Q: A lone tyrosine is the only aromatic residue in this largely helical site on an acylphosphatase-like domain-containing protein from Methylobacteriaceae.

The target sequence is: MKPTDDSTVETAEIQIRGRIDAEAFREFVSLYSRRLDLQGECELVDVDALTIVVRGRKALVAMLATACSLGPARSMVHDIRISVRPNDPSSLRQQSRAPDSY

The starting nanobody is: QVQLVESGGGLVQAGGSLRLSCAASGIILRSSEVGWYRQAPGKERELVAGISSEDDETYYADSVKGRFTISRDNAKNTVYLQMNSLKPEDTAVYYCAANDISSPVSVYWGQGTQVTVSS

The two are predicted to dock like this:
Amino acid sequence: MKPTDDSTVETAEIQIRGRIDAEAFREFVSLYSRRLDLQGECELVDVDALTIVVRGRKALVAMLATACSLGPARSMVHDIRISVRPNDPSSLRQQSRAPDSY
Amino acid sequence: QVQLVESGGGLVQAGGSLRLSCAASGIILRSSEVGWYRQAPGKERELVAGISSEDDETYYADSVKGRFTISRDNAKNTVYLQMNSLKPEDTAVYYCAANDISSPVSVYWGQGTQVTVSS
Repeated sequence: MKPTDDSTVETAEIQIRGRIDAEAFREFVSLYSRRLDLQGECELVDVDALTIVVRGRKALVAMLATACSLGPARSMVHDIRISVRPNDPSSLRQQSRAPDSY
Repeated sequence: QVQLVESGGGLVQAGGSLRLSCAASGIILRSSEVGWYRQAPGKERELVAGISSEDDETYYADSVKGRFTISRDNAKNTVYLQMNSLKPEDTAVYYCAANDISSPVSVYWGQGTQVTVSS
């Protein structure tokens, strides 16, 4: 994984809602971030919401988000959103696609 | 309607091989991030292998590197997990999952296929 290939390396926010065990989730994110060569930080926003700020390759960010849909034991995730932090105007288009899947 | 259907599980002796398939309908796997996960009794579900929506980028957990291979057949809308040199600790229900990389993220899970490795 080469840090100089900025076309595929982005900073994203993964916004997770559900029943969150913050300690377990922080450890989960730390472990997956290391395994996937991601630079990720976890913040508890509320008892039912968590934001992960992560930098890395887009595909690996998506795989982290997939893992988070189940989360660690004692957590129940109901909703996940990813938004990309821009230096790219195209990142704003993600808000226009909001399927109600669970 | 999105469906992911795993198949190919079963009972196998240690050292043996199995090939799992994840066939999809209602979603195009070429444009999805797809992973194989496994869950043993009493344990959390863990990522085993992943394949990106872009060309051949793959990920493997350290415990399976060199033994498992993930691949995609776009014509059949199917992702495979070739499992070689199986060990009793590989015993688990194996699930495929696809991440439709829209926002909000839509994650689809299969029902799982049992793999049992006997010593």

How do they meet?

A: The binder's framework lies against that residue, target Tyr32, and against target Thr66 and Leu70, while its CDR3 loop reaches the strand carrying target Ile82. Numbering is sequential along each chain, with no antibody scheme. All structures and binding effects here come from computation, not measurement.

Q: What does Asn99→Lys + Ser106→Leu do in the binder's CDR3?

A: Computed binding goes down. Asn99 hydrogen-bonds to target Thr66 and the backbone of target Ala62, while Ser106 has no steady partner. The variant cannot be placed reliably. Losing those bonds may matter, but neither swap is tested alone.

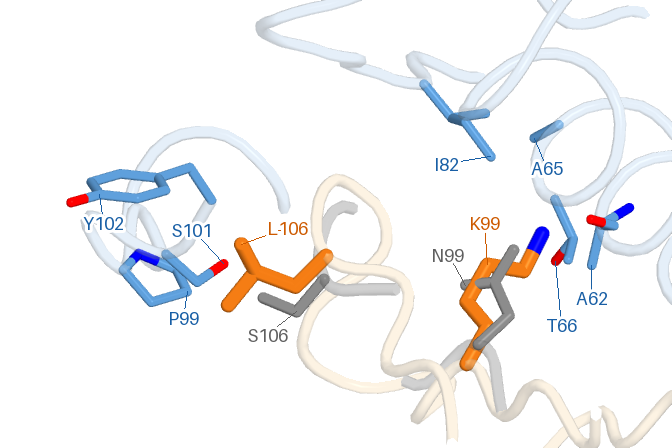
Asn99→Lys + Ser106→Leu is overlaid on the earlier pose near target Ala62 and Thr66, with old side chains gray, new ones orange and target residues blue. Each close-up shows one of several predicted models, with close polar atoms joined by dashes; the text counts only contacts that most of the models share.

Q: And Ser52→Glu + Glu54→Trp, in CDR2?

A: The pair is predicted to bind worse. Ser52 grazes target Ala59 and Met63, and Glu54 makes no lasting contact. Both replacements add bulk, but without a dependable pose the cause stays open.

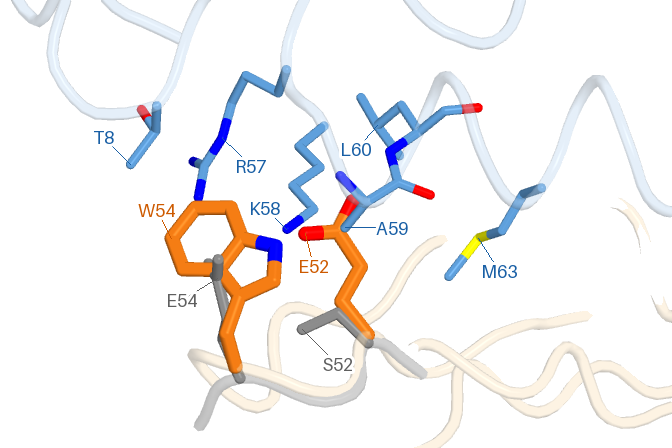
Ser52→Glu + Glu54→Trp is overlaid on the earlier pose near target Arg57, Ala59 and Met63.

Q: What about Pro104→Gln, in CDR3?

A: Computed binding stays about level. Proline rests on target Arg81, glutamine on target Ser83. The binder shifts, gaining contacts through its Ile101 and Ser102 but losing those between its Val105 and target Ile80, so the changes may cancel.

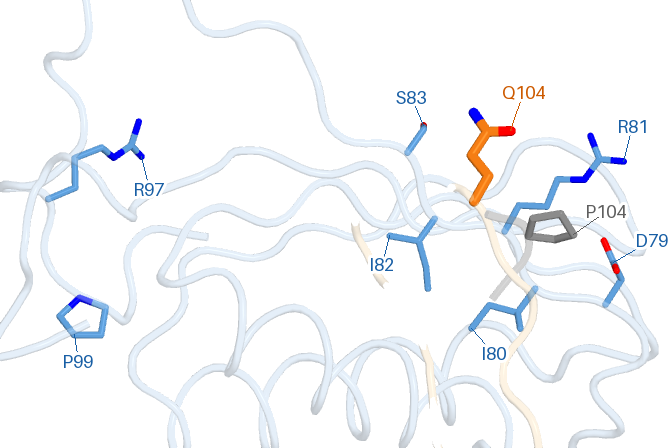
Pro104→Gln is shown with target Arg81, Ile82 and Ser83.

Q: How does Ser52→Thr fare?

A: It is predicted to bind worse, and its placement is uncertain. Threonine adds only a methyl group, which suggests little room for branching beside target Ala59 and Met63.

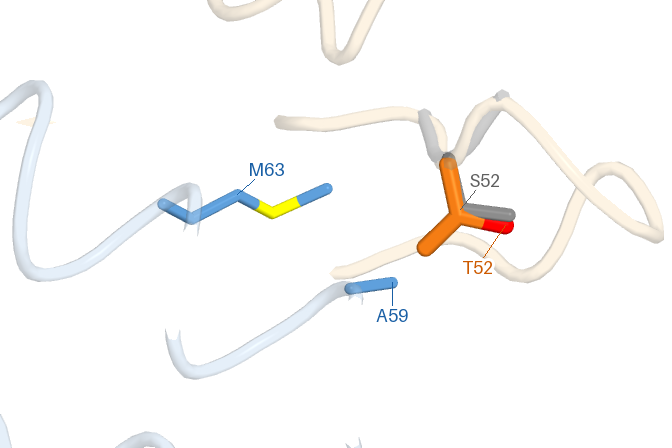
Ser52→Thr is overlaid on the earlier pose beside target Ala59 and Met63.

Q: And Val105→Ile, in CDR3?

A: Predicted binding hardly changes. Isoleucine keeps valine's contact with target Ile82 but loses the packing and backbone hydrogen bond with target Ile80. In the shifted pose, binder Tyr37 bonds to the backbone of target Met63, perhaps compensating.

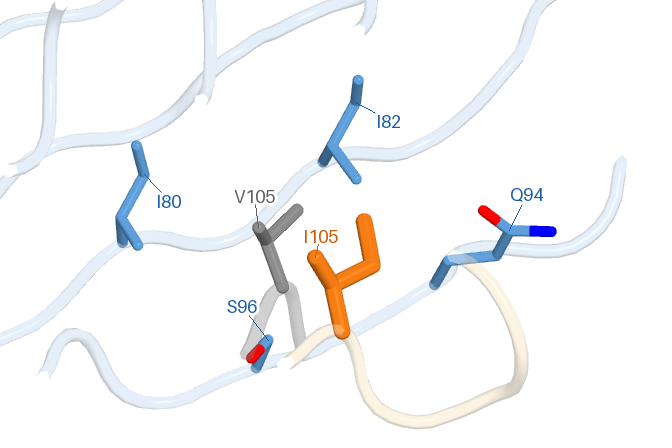
Val105→Ile is shown with target Ile80 and Ile82.

Q: What comes of Ala97→Gln + Ser106→Thr, in the same loop?

A: Computed binding drops, so the starting sequence remains the best design so far. Ala97 only brushes target Thr66, and Ser106 has no regular contact. Glutamine may crowd the interface, though no trustworthy pose emerges to show it.

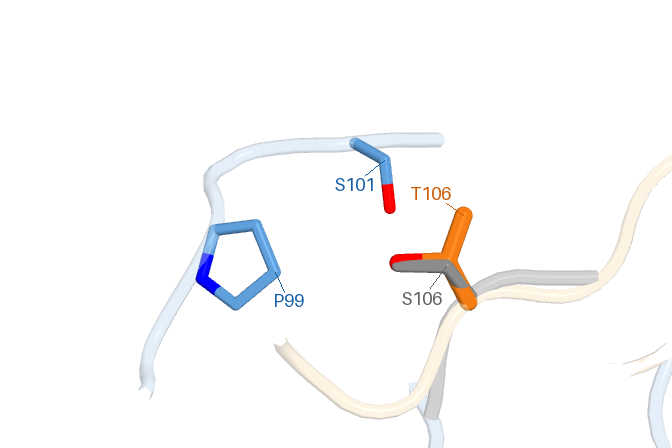
Ser106→Thr is overlaid on the earlier pose near target Pro99 and Ser101.

Q: What does Ile101→Arg do in CDR3?

A: Computed binding goes up, making this the best design so far. Isoleucine scarcely reaches target Lys58 and Ala62. Arginine lies against both, hydrogen-bonds to that lysine's backbone and forms a salt bridge with target Glu10. Its long stem and positive tip seem to suit a spot that offers packing with an acid beyond it.

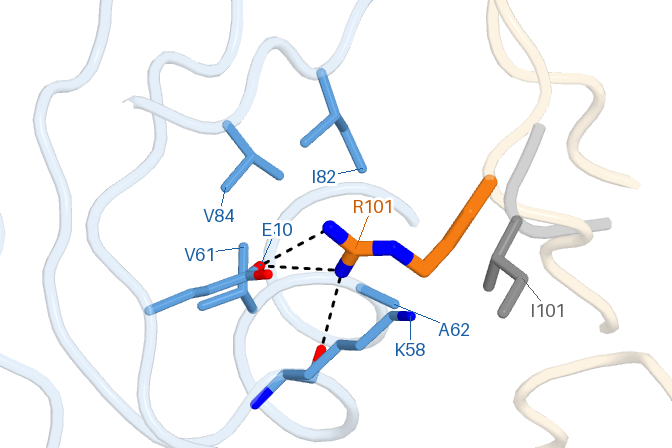
Ile101→Arg is shown with target Glu10, Lys58 and Ala62.

Q: With that arginine carried forward, what does Val105→Ile do?

A: Predicted binding is about the same, and valine stays. Isoleucine still touches target Ile80 and Ile82, but gives up the backbone bond to the former and the contact with target Arg81. The extra carbon brings no evident benefit.

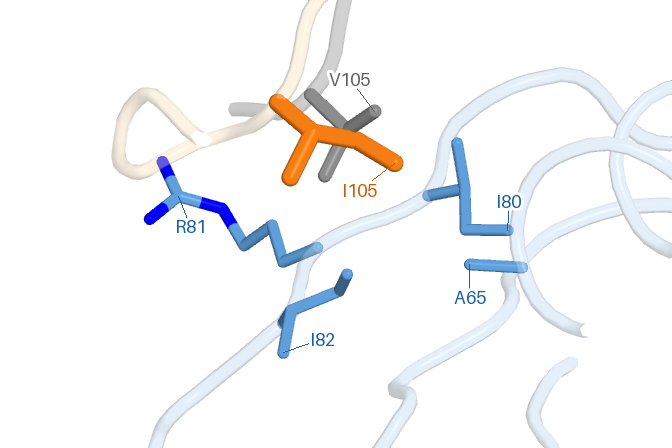
Val105→Ile is shown with target Ile80, Arg81 and Ile82.

Q: How about Tyr59→Trp + Ser102→Gly, in CDR2 and CDR3?

A: This variant is predicted to bind better, and both swaps carry forward. Tyrosine contacts target Ala59 and Leu60, whereas tryptophan spans target Leu36, Arg57 and Leu60. The backbone of binder Thr58 also gains a hydrogen bond to target Arg57. The broader ring plausibly covers the leucines better. Binder position 102 has no steady contact either way, but glycine could help through loop flexibility, so the credit belongs to the pair.

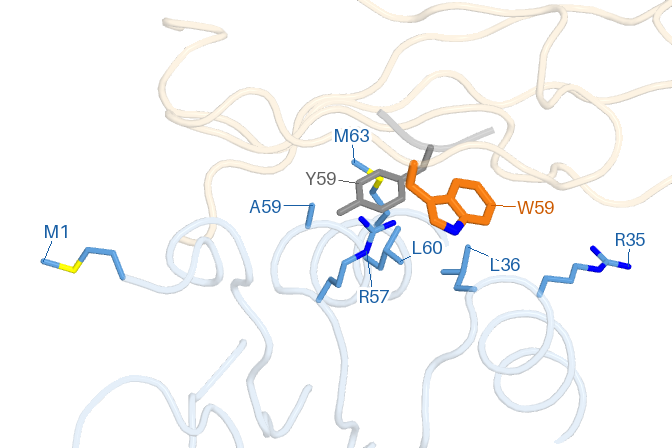
Tyr59→Trp is shown with target Leu36, Arg57 and Leu60.

Q: And Glu33→Trp, in CDR1?

A: Computed binding falls sharply. Glutamate sits against target Ala59 and Ala62 and forms a salt bridge with target Lys58. Tryptophan touches all three but cannot pair with the charge, and binder Glu57 ends up near the similarly negative target Asp6. Lost attraction and added repulsion probably outweigh the packing.

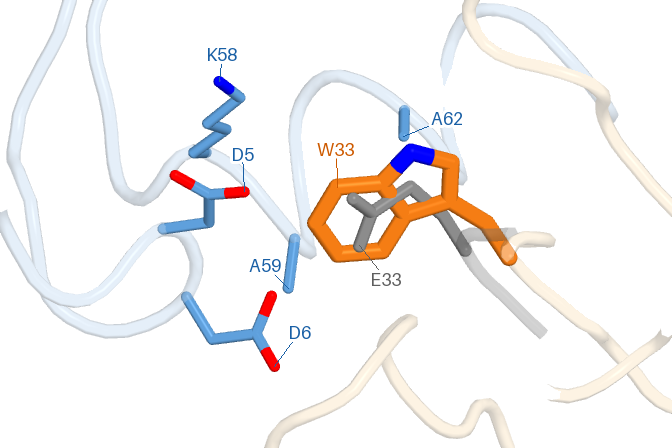
Glu33→Trp is shown with target Asp6, Lys58, Ala59 and Ala62.

Q: What happens with Gly35→Asn + Ser52→Ala, in CDR1 and CDR2?

A: The variant is predicted to bind far worse, with no reliable pose. Gly35 lightly touches target Met63, and Ser52 target Ala59. Asparagine may not fit where glycine does, or serine's hydroxyl may be needed; the pair cannot separate these.

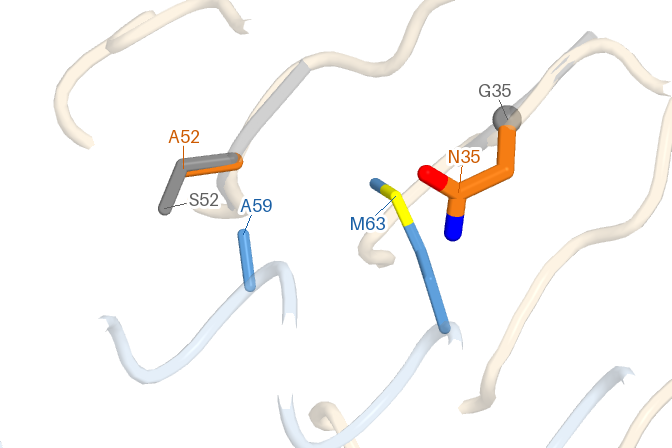
Gly35→Asn + Ser52→Ala is overlaid on the earlier pose beside target Ala59 and Met63.

Q: And Glu33→Ser + Gly50→Arg, in those same loops?

A: Computed binding goes down steeply, and the binder sits differently. Gly50 skims target Met63, but arginine lies on target Leu70, Met76 and Val77, bonding to the backbones of target Ser69 and Val77. Serine loses the salt bridge to target Lys58 and only grazes target Leu70 and Ala73. Added bulk, the lost bridge or both may undo the earlier fit.

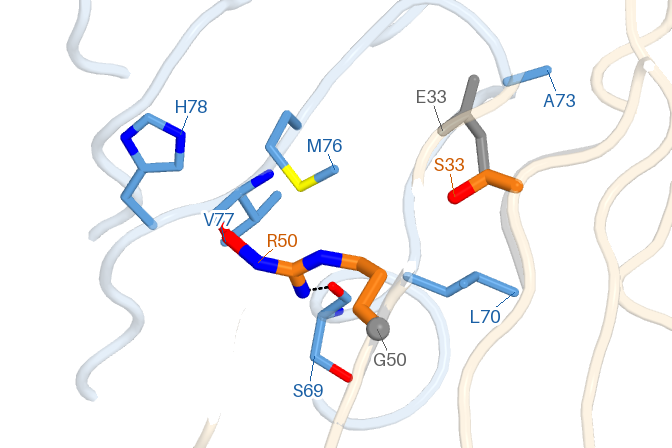
Glu33→Ser + Gly50→Arg is shown near target Ser69, Leu70 and Val77, with the old binder overlaid on the new pose.

Q: What of Ser103→Trp + Pro104→Ile, in CDR3?

A: Together they are predicted to bind worse. Serine's hydrogen bond to target Arg81 gives way to a glancing touch from tryptophan, while isoleucine rests on that arginine as proline does. The cost may lie in the missing bond or in losing proline's rigidity.

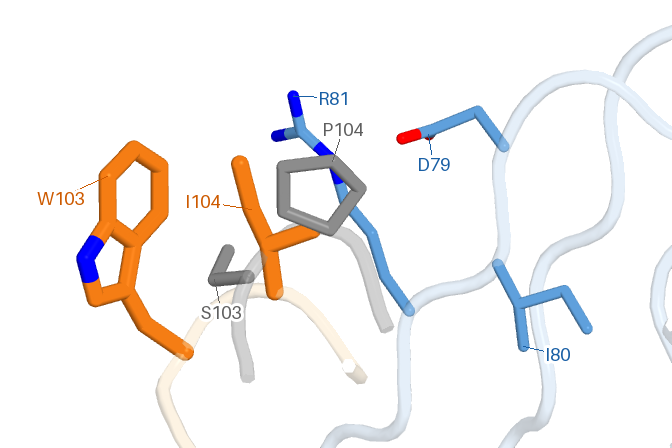
Ser103→Trp + Pro104→Ile is shown with target Asp79, Ile80 and Arg81.

Q: How does Thr58→Tyr + Pro104→Ile do, in CDR2 and CDR3?

A: Computed binding goes down a long way. Tyrosine has no steady contact, and the backbone bond from binder Thr58 to target Arg57 disappears. Isoleucine again keeps the contact with target Arg81. These contacts alone hardly explain so large a drop.

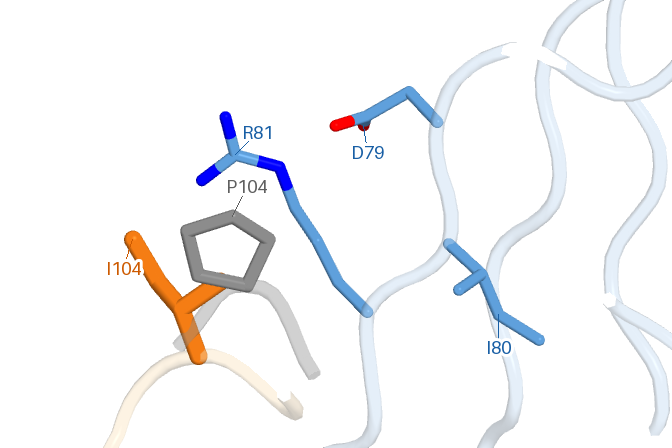
Pro104→Ile is shown with target Asp79, Ile80 and Arg81.

Q: What about Asn99→Tyr, in CDR3?

A: It is predicted to bind better and becomes the best design so far. Asparagine's hydrogen bonds to target Ala62 and Thr66 are traded for a ring lying on target Ala62, Ala65 and Ile82, a nonpolar patch that seems to reward being covered. Binder Glu44 gains packing and a hydrogen bond at target Ala73. Meanwhile, binder Thr58 loses its bond to target Arg57, and binder Arg101 stops touching target Ala62 and Ile82.

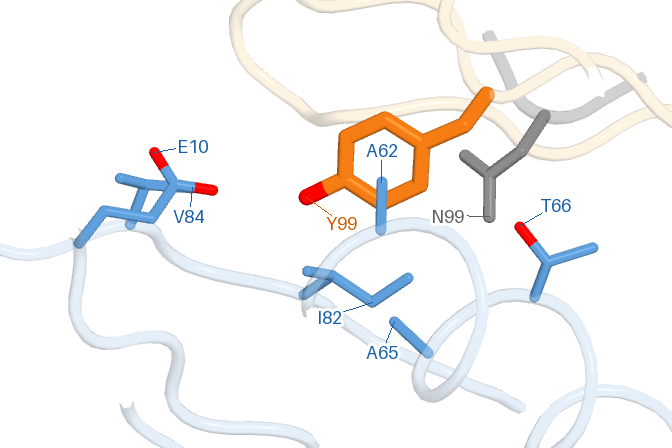
Asn99→Tyr is shown with target Ala62, Ala65, Thr66 and Ile82.

Q: And Trp59→Ile + Tyr99→Asn?

A: That variant is predicted to bind far worse. Isoleucine touches target Ala59 and Leu60 but misses target Leu36, and asparagine recovers its hydrogen bonds at the expense of the ring's packing. CDR3 regains contacts with target Ile80 and Arg81, while binder Glu33 lets go of target Ala59 and binder Glu44 of target Ala73. Removing both rings probably leaves too much nonpolar surface uncovered.

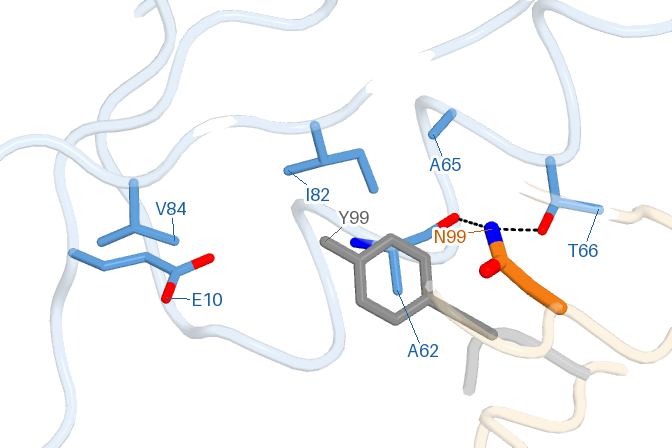
Tyr99→Asn is shown with target Ala62, Ala65, Thr66 and Ile82.

Q: Which design comes out best overall?

A: The one carrying Tyr59→Trp + Asn99→Tyr + Ile101→Arg + Ser102→Gly, which is predicted to bind far better than the start, with a confidently modelled interface.

Its sequence is: QVQLVESGGGLVQAGGSLRLSCAASGIILRSSEVGWYRQAPGKERELVAGISSEDDETWYADSVKGRFTISRDNAKNTVYLQMNSLKPEDTAVYYCAAYDRGSPVSVYWGQGTQVTVSS

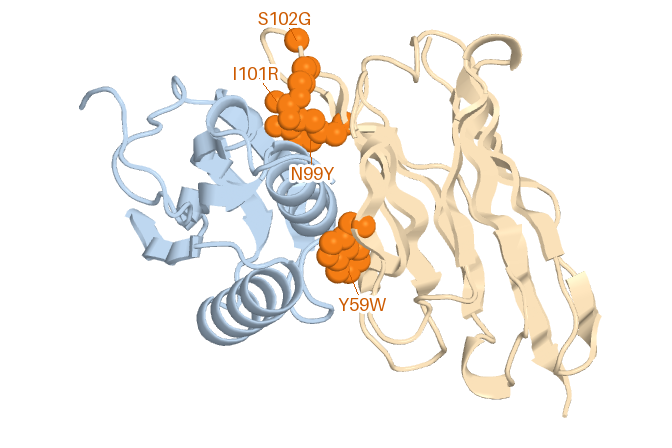
The final complex has the target in pale blue and the binder in pale orange, with side chains that differ from the start as orange spheres.

Q: So what does this target want from a binder?

A: The predictions favor aromatic rings over its nonpolar patches: binder Tyr99 on target Ala62, Ala65 and Ile82, and binder Trp59, which arrives together with Gly102, on target Leu36 and Leu60. They also favor a long, positive side chain at binder position 101, reaching target Glu10. Valine and isoleucine serve about equally at binder position 105.

The binder's framework supplies much of the remaining modelled interface, through Tyr37, Glu44 to Leu47, and Trp109, though no swap tests these.

Elsewhere on the binder, the predictions favor keeping Glu33 and Ser52, avoiding tryptophan at the first and even threonine at the second. With less certainty, since the evidence comes from paired swaps, they favor leaving Thr58, Ser103 and Pro104 alone and keeping bulk away from Gly35, Gly50 and Ala97, which face the target helix carrying Met63 and Thr66.